The site on this DUF2073 domain-containing protein from Euryarchaeota posed a mixed chemical problem: a strand edge offering backbone hydrogen bonds, a hydrophobic surface beside it, and charged residues at the rim. The starting design, an 83-residue minibinder, met it with a strand and a helix.

Target sequence: MMGMEGVQMHLISKEMLEKMPSMEKLRMILDNVKEGKIVVLETGLTPEEEAKLIEMTMLEIDHENFIGIEVESYPVRERGVFSKLFGKPKGRLTVIGPANRLKTLEKQADVIKALVQV

Starting binder: EIDIFVTPQDDGTLKVEIETNGVKIEFEVPMTYTIKDKKANKKIEKAVKKLIKEAGVKDAKRMFKLFTMDVKMAIKIQLAALN

Predicted complex (target, then binder):
């Protein structure tokens, strides 16, 4: 039997992130990742929020079902070369997934960089 | 927010399902997909544009770029998992 599980990815927009209290946001992220989903945040987490997410992860590790998370952040360019004329880079795309799932993204780093730079 | 589900099919394609606000769009791309596949990229863009219009997604220009990027990312992750 082939491992035919698909990839589930959930993007959360800037507008939604702005409306969520930090603990609600972190709980939602961790719950989705524990289900095996990859969560993409249009804006990043604060260092305080990242530290808290790691703390929550360590408390919830389960050798049978949940062994941790991986977090990757990518700067997002709003415009190509001309963005320096009108503004500064605005935000960071943050990808959060189950441990070992983002290794696949790391192997495809050149593809991901091209997509983010669009 | 958007949910993206990419599953392989026996006919050599990937089924791509994208959903937001109760609106779901489904399409296929070849398992040979690369970022340079202009035909598949147009399929992706058309599906995302349709989703944005039918779901009433605000800030359509920004969200088109983000959703398209995320769909392409999900496809590449699924292809890597099949290796």
């Amino acid at each position: 039997m082939m491992g035919m599980e698909g990839v589930q990815m959930h993007l959360i927009s800037k507008e939604m992130l702005e409306k969520m209290p930090s603990m609600e946001k972190l709980r939602m992220i961790l719950d989705n990742v524990k289900e095996g989903k990859i969560v993409v945040l249009e804006t990043g987490l604060t260092p305080e929020e990242e530290a808290k997410l790691i703390e929550m992860t360590m408390l919830e590790i389960d050798h049978e079902n949940f062994i941790g998370i991986e977090v990757e952040s990518y700067p997002v360019r709003e415009r190509g070369v001309f963005s320096k004329l009108f503004g500064k880079p605005k935000g960071r795309l943050t990808v959060i997934g189950p441990a070992n799932r983002l290794k696949t993204l790391e192997k495809q780093a050149d593809v991901i960089k091209a997509l983010v730079q669009v | 927010e958007i949910d993206i589900f990419v599953t392989p099919q026996d006919d050599g394609t990937l089924k791509v399902e994208i959903e937001t606000n109760g609106v779901k769009i489904e399409f296929e791309v070849p398992m040979t997909y690369t970022i340079k596949d202009k035909k598949a990229n147009k399929k992706i863009e058309k599906a995302v544009k349709k989703l944005i219009k039918e779901a009433g997604v605000k800030d359509a220009k920004r969200m088109f770029k983000l959703f398209t990027m995320d769909v392409k990312m999900a496809i590449k992750i699924q292809l890597a998992a099949l290796n």

All structures and outcomes here were computed predictions, not laboratory measurements. The binder's first strand paired through I2, I4 and V6 with the backbone of target L11, M9 and V7. Its second helix covered the hydrophobic surface and formed salt bridges from R62 to target E15 and E42. Each variant was built on and compared with the template, the best design up to that point.

The first variant was I4V+D10K. Binder I4 both paired with and rested against target M9, while D10, in a loop, had no lasting target contact. Together the mutations were expected to raise affinity, and the variant became the template. V4 kept the backbone bond but gave up the packing, and binder D70 and M73 gained contacts with target M9 and I112, respectively. A smaller residue may have let the helix settle differently, though neither mutation was tested alone.

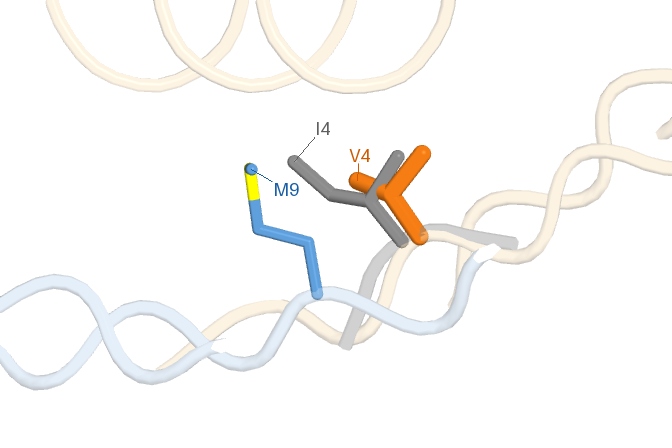
I4V beside target M9, with the old side chain gray, the new one orange and target residues blue. Dashes in these pictures mark polar contacts in a single prediction; the text counts only contacts that most of the models share.

K76L replaced a helix lysine that only grazed target Q108. Its computed effect on binding was strongly negative. The binder could no longer be placed on the target with confidence, a loss that so light a contact did not explain.

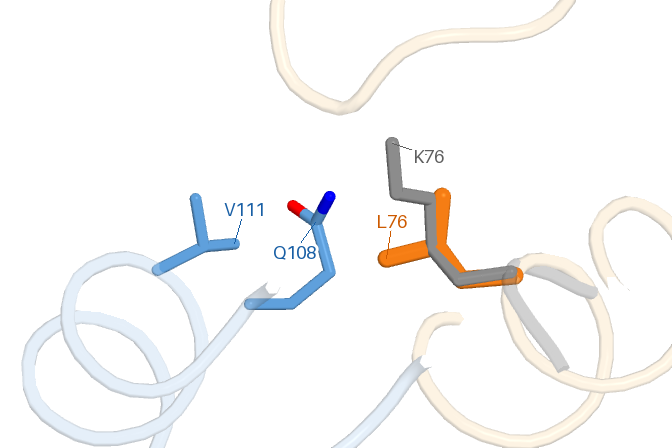
K76L laid onto the template's pose, with target Q108 and V111.

A74I enlarged a helix alanine that sat against target M9. Carrying it, the binder was predicted to bind far worse than the template. No reliable pose emerged, probably because a branched side chain could not fit where a methyl group had been.

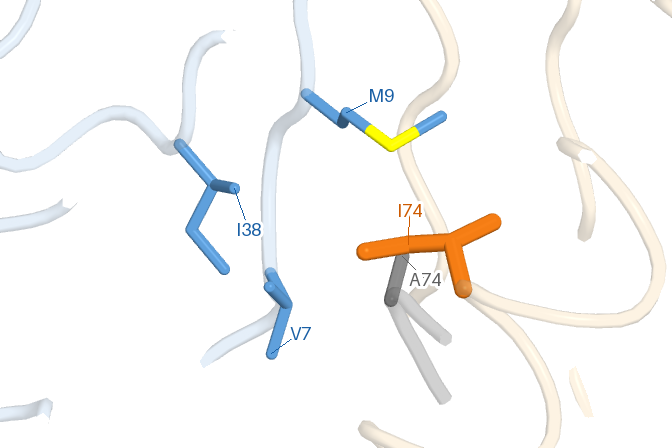
A74I with target V7, M9 and I38.

In M73R+A80E, the methionine had lain among target M9, V40, V95, L105 and I112, and the alanine against target T104. The pair was expected to lower affinity. The pose shifted: R73 formed a salt bridge with target E42, E80 met target V111, and binder R62 and L66 both lost E42. Arginine may have abandoned the hydrophobic cluster for a countercharge, although E80 could also have contributed.

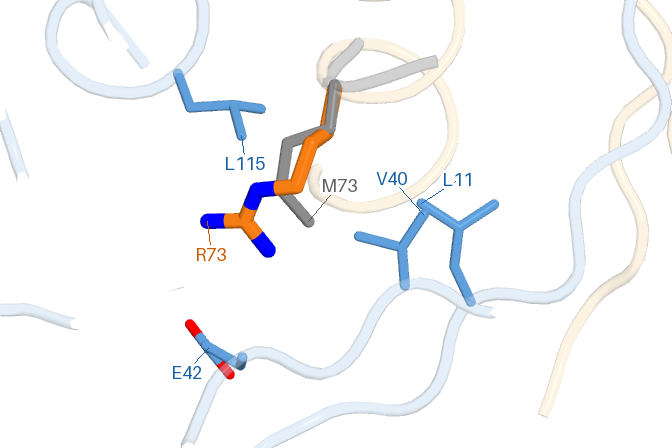
M73R with target L11, V40, E42 and L115, the old binder laid onto the new pose.

V4I+Q78V restored the isoleucine opposite target M9 and replaced a glutamine that touched target G6 and V7 and hydrogen-bonded to the V7 backbone. Against the template, the computed outcome was sharply negative, with no dependable placement. Since the starting design had accommodated I4, suspicion fell on V78, whose β-branching may have suited this helix position poorly, but its effect was not isolated.

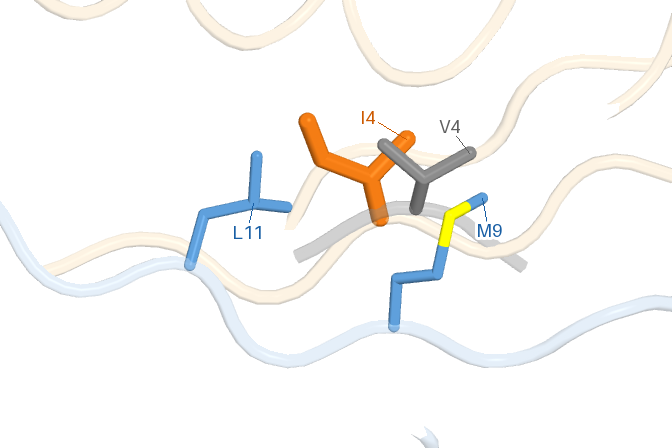
V4I with target M9 and L11.

I2L+D70G altered a strand residue paired with target L11 and a helix aspartate pressed against target M9 and L11. With both mutations, the binder was predicted to bind better, and it became the template. L2 kept the same contacts, G70 hardly reached the target, and binder R62, L66 and K76 picked up target K14, S13 and V111, respectively. Removing a carboxylate from a hydrophobic surface plausibly spared the cost of stripping its water, though the leucine may have shared the credit.

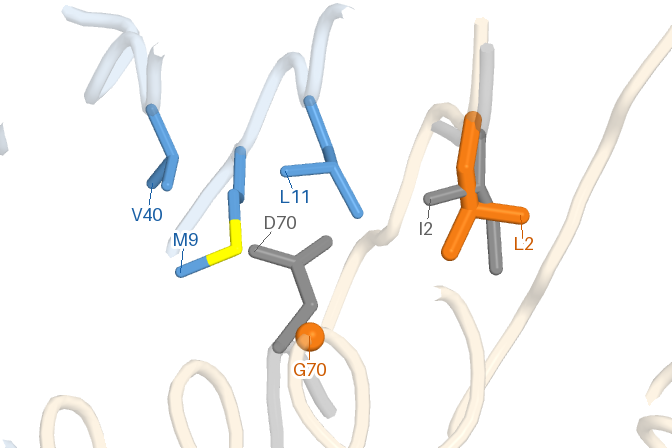
I2L+D70G with target M9, L11 and V40.

Q78L+A80S changed the far end of the helix, where the glutamine lay on target G6 and V7 and the alanine on target T104 and Q108. The mutations were expected to leave affinity intact, and the template stood. Both new residues kept those neighbors, and S80 added a hydrogen bond to Q108, perhaps worth little more than the bonds to water it replaced.

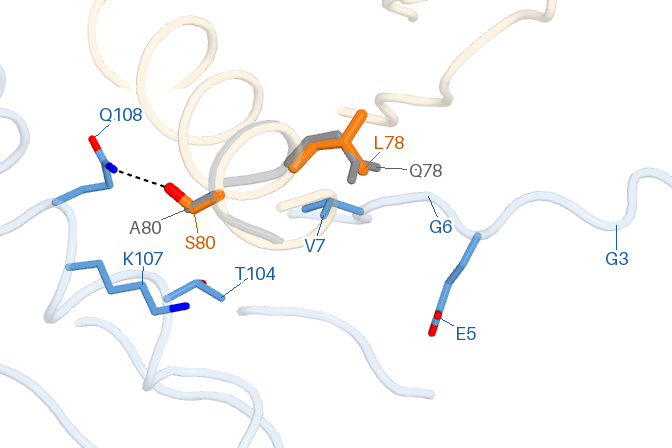
Q78L+A80S with target G6, V7, T104 and Q108.

M73I+Q78L combined the same glutamine replacement with a change to the methionine, then touching target M9 and V40. The computed outcome was flat for binding. L78 retained target G6 and V7, but I73 only brushed its neighbors and binder I77 lost target I38. Position 73 apparently tolerated looser packing from a residue that remained nonpolar.

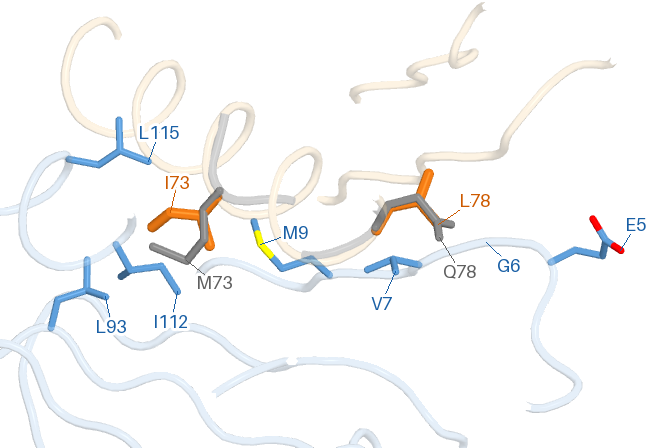
M73I+Q78L with target G6, V7, M9, L93, I112 and L115.

F5L removed a ring that stretched from the binder's strand across target G6, V7 and Q8. With leucine there, the binder was predicted to bind like the template. L5 still reached G6 and Q8, while binder M69 lost target V116. The aromatic ring seemed dispensable.

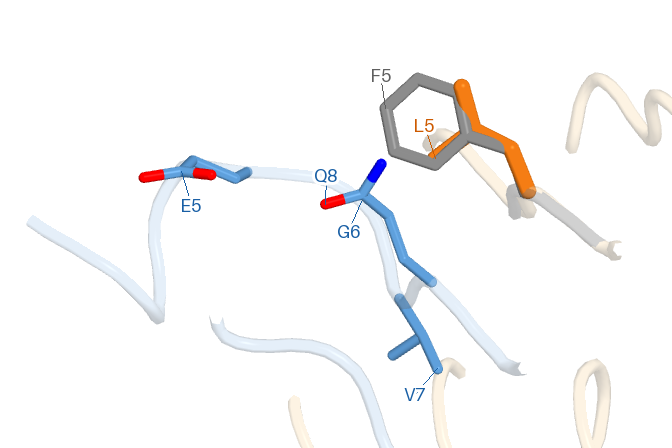
F5L with target G6, V7 and Q8.

F5I put a β-branched residue in place of that phenylalanine over target G6, V7 and Q8. Affinity was expected to hold steady. I5 touched only Q8, and binder Q78 lost target G6, suggesting that coverage of this stretch mattered little.

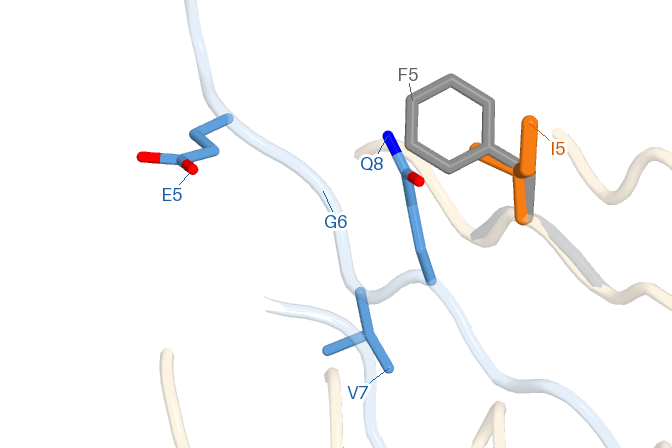
I5 from the F5I mutation, with target G6, V7 and Q8.

L82V shortened a residue near the binder's C-terminus that skimmed target G3. Its computed effect on binding was neutral. V82 had no persistent contact, and binder Q78 regained its hydrogen bond to the target V7 backbone. The position was probably too peripheral to matter much.

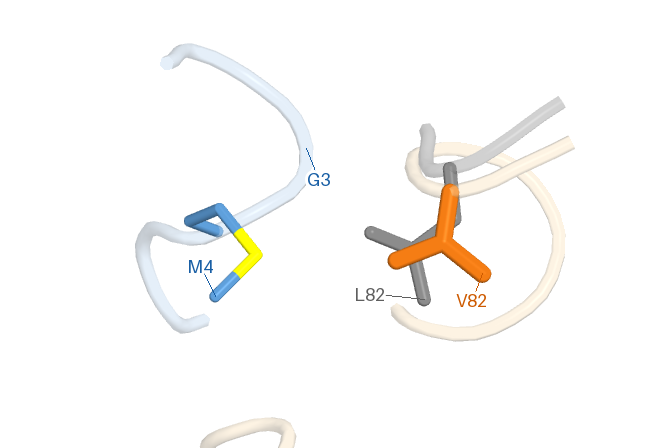
L82V with target G3 and M4.

R62P+G70Y replaced the arginine that bridged target E15 and E42 and lay against target K14, along with the glycine facing target M9 and L11. This binder was predicted to bind far worse than the template and had no trustworthy pose. Proline removed the charge and could have distorted the helix, while tyrosine could have crowded the interface. Either might have sufficed.

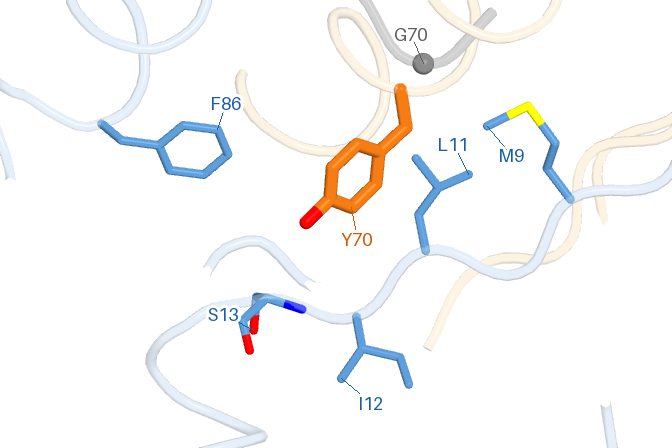
G70Y with target M9, L11, I12, S13 and F86.

E1S changed the binder's first residue, which leaned on target H10 and hydrogen-bonded to it. The mutation was expected to raise affinity and was carried into the template. S1 made only glancing contact with target H10, L11, I12 and M16, so the contacts did not account for the gain.

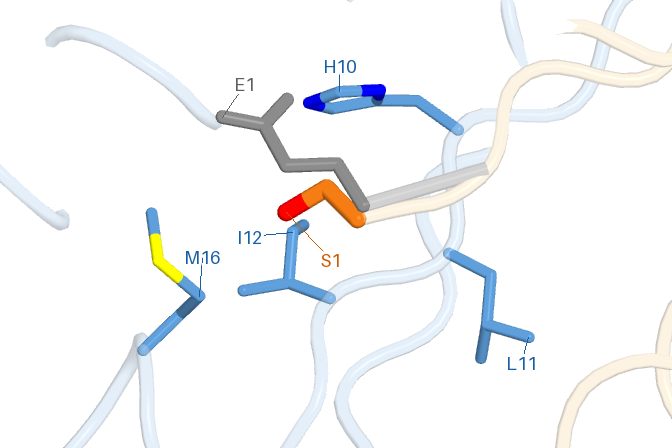
E1S with target H10, L11, I12 and M16.

D3F replaced a strand aspartate that also hydrogen-bonded to target H10. Computed binding was level with the new template. F3 rested against the histidine while binder S1 took up a hydrogen bond to it, possibly offsetting the one removed.

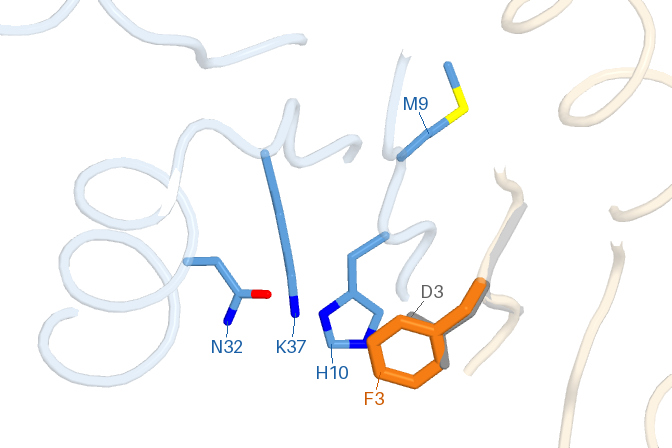
D3F with target M9, H10, N32 and K37.

I77L reshaped a helix side chain nestled among target V7, I38 and L105. Carrying it, the binder was predicted to bind about as well as the template. L77 kept V7 and I38 and traded L105 for target Q108, so this patch appeared to accept either aliphatic shape.

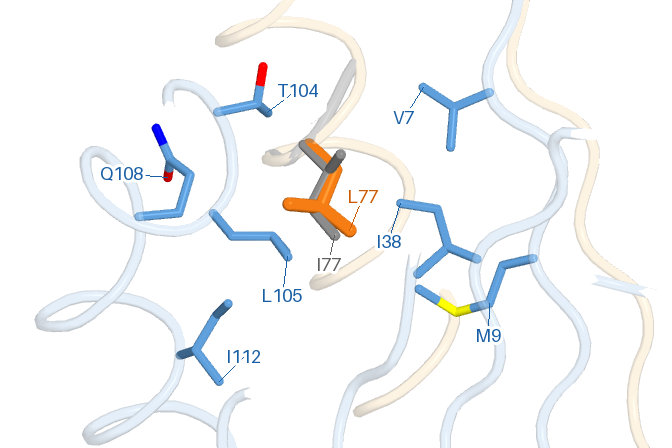
I77L with target V7, I38, L105 and Q108.

D3V exchanged the aspartate bonded to target H10 for a small hydrophobic residue. It was expected to leave affinity about where it was. V3 contacted target Q8 and H10, and binder I35 and M73 gained target L115 and V40, respectively. As with phenylalanine, packing seemed to substitute for the hydrogen bond without bettering it.

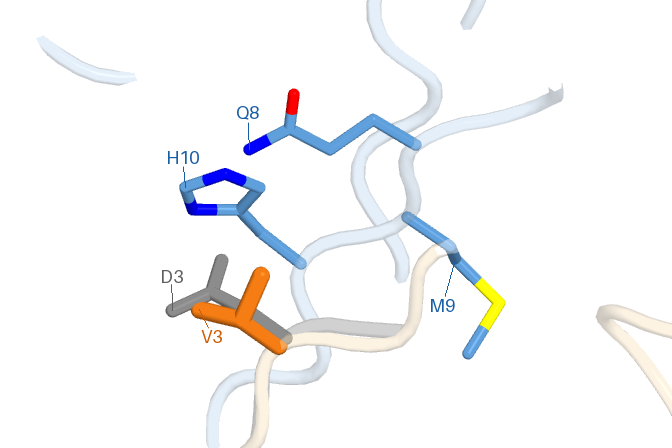
D3V with target Q8, M9 and H10.

A81I added bulk where the binder's alanine scarcely reached target T104. The computed result was flat for binding. I81 extended to target R101, suggesting that this edge had room for a larger residue but little to offer it.

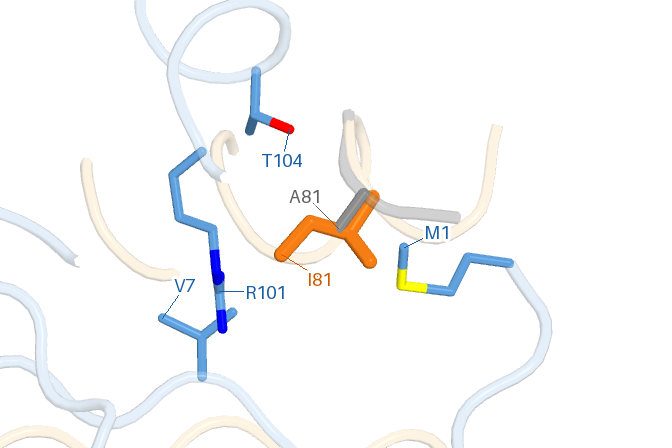
A81I with target V7, R101 and T104.

In L2V+I77E, the leucine had paired with and covered target L11, and the isoleucine had occupied the patch formed by target V7, I38 and L105. The variant was predicted to bind worse than the template. V2 kept its L11 contacts. E77 stayed against V7 and I38, exchanged L105 for target L102, and hydrogen-bonded to target K103 and T104. Binder R62 lost target K14, and binder L66 lost target L11 and S13. The new bonds probably failed to repay the burial of a charge, although a cost from V2 could not be excluded.

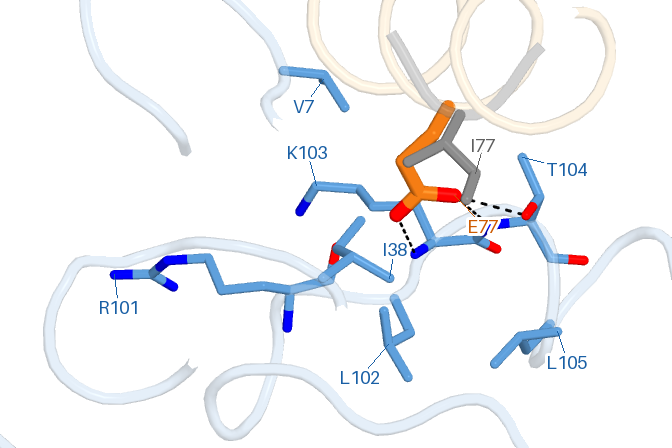
I77E with target V7, I38, L102, K103, T104 and L105.

R62K swapped the cationic group on the residue that bridged target E15 and E42 and lay along target K14. It was expected to preserve affinity, and the template was retained. K62 kept both salt bridges without the K14 contact, which suggested that the charge counted for more than arginine's particular shape.

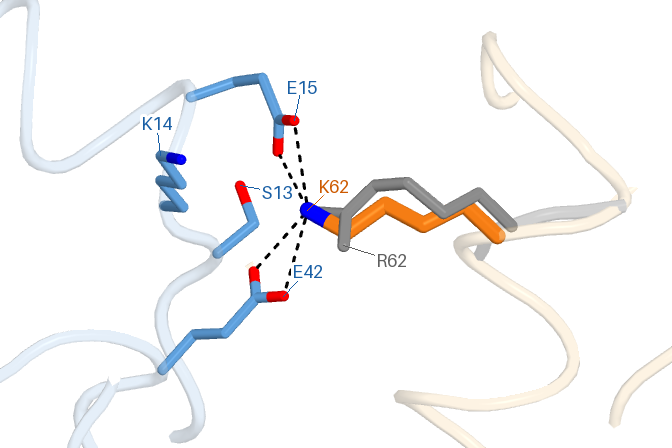
R62K with target S13, K14, E15 and E42.

The best design overall carried E1S+I2L+I4V+D10K+D70G. It had a confidently modelled interface and was predicted to bind far better than the start.

Final binder: SLDVFVTPQKDGTLKVEIETNGVKIEFEVPMTYTIKDKKANKKIEKAVKKLIKEAGVKDAKRMFKLFTMGVKMAIKIQLAALN

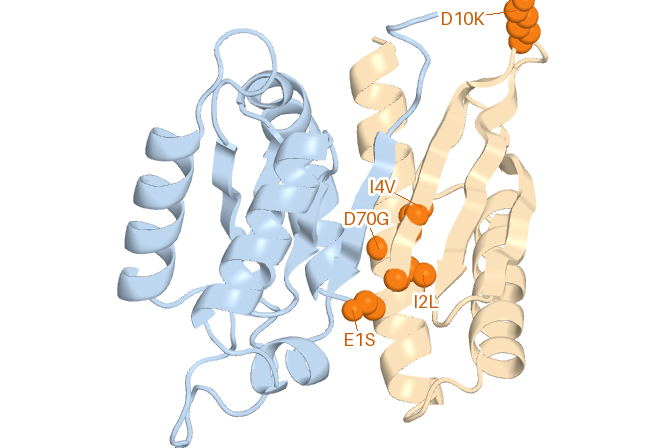
The final complex, with the target pale blue, the binder pale orange and side chains that differ from the start as orange spheres.

The predictions favored a binder whose positions 2, 4 and 6 paired with the backbone of target L11, M9 and V7, with leucine, valine and valine in the best design. On the helix they favored very small residues at 70 and 74, facing target M9 and L11, and nonpolar ones at 73 and 77, over target M9, I112, V7 and I38. Either arginine or lysine served at 62, opposite target E15 and E42. Serine was preferred to glutamate at 1, and lysine strongly to leucine at 76, both for unclear reasons. Binder positions 3, 5, 81 and 82 accepted substitutions without gain, as did 78 for leucine and 80 for serine.

The clearest things to avoid were bulk at 74 and leucine at 76. On the weaker evidence of paired mutations, the predictions also disfavored charge at 70, 73 or 77, a large ring at 70, proline at 62 and valine at 78.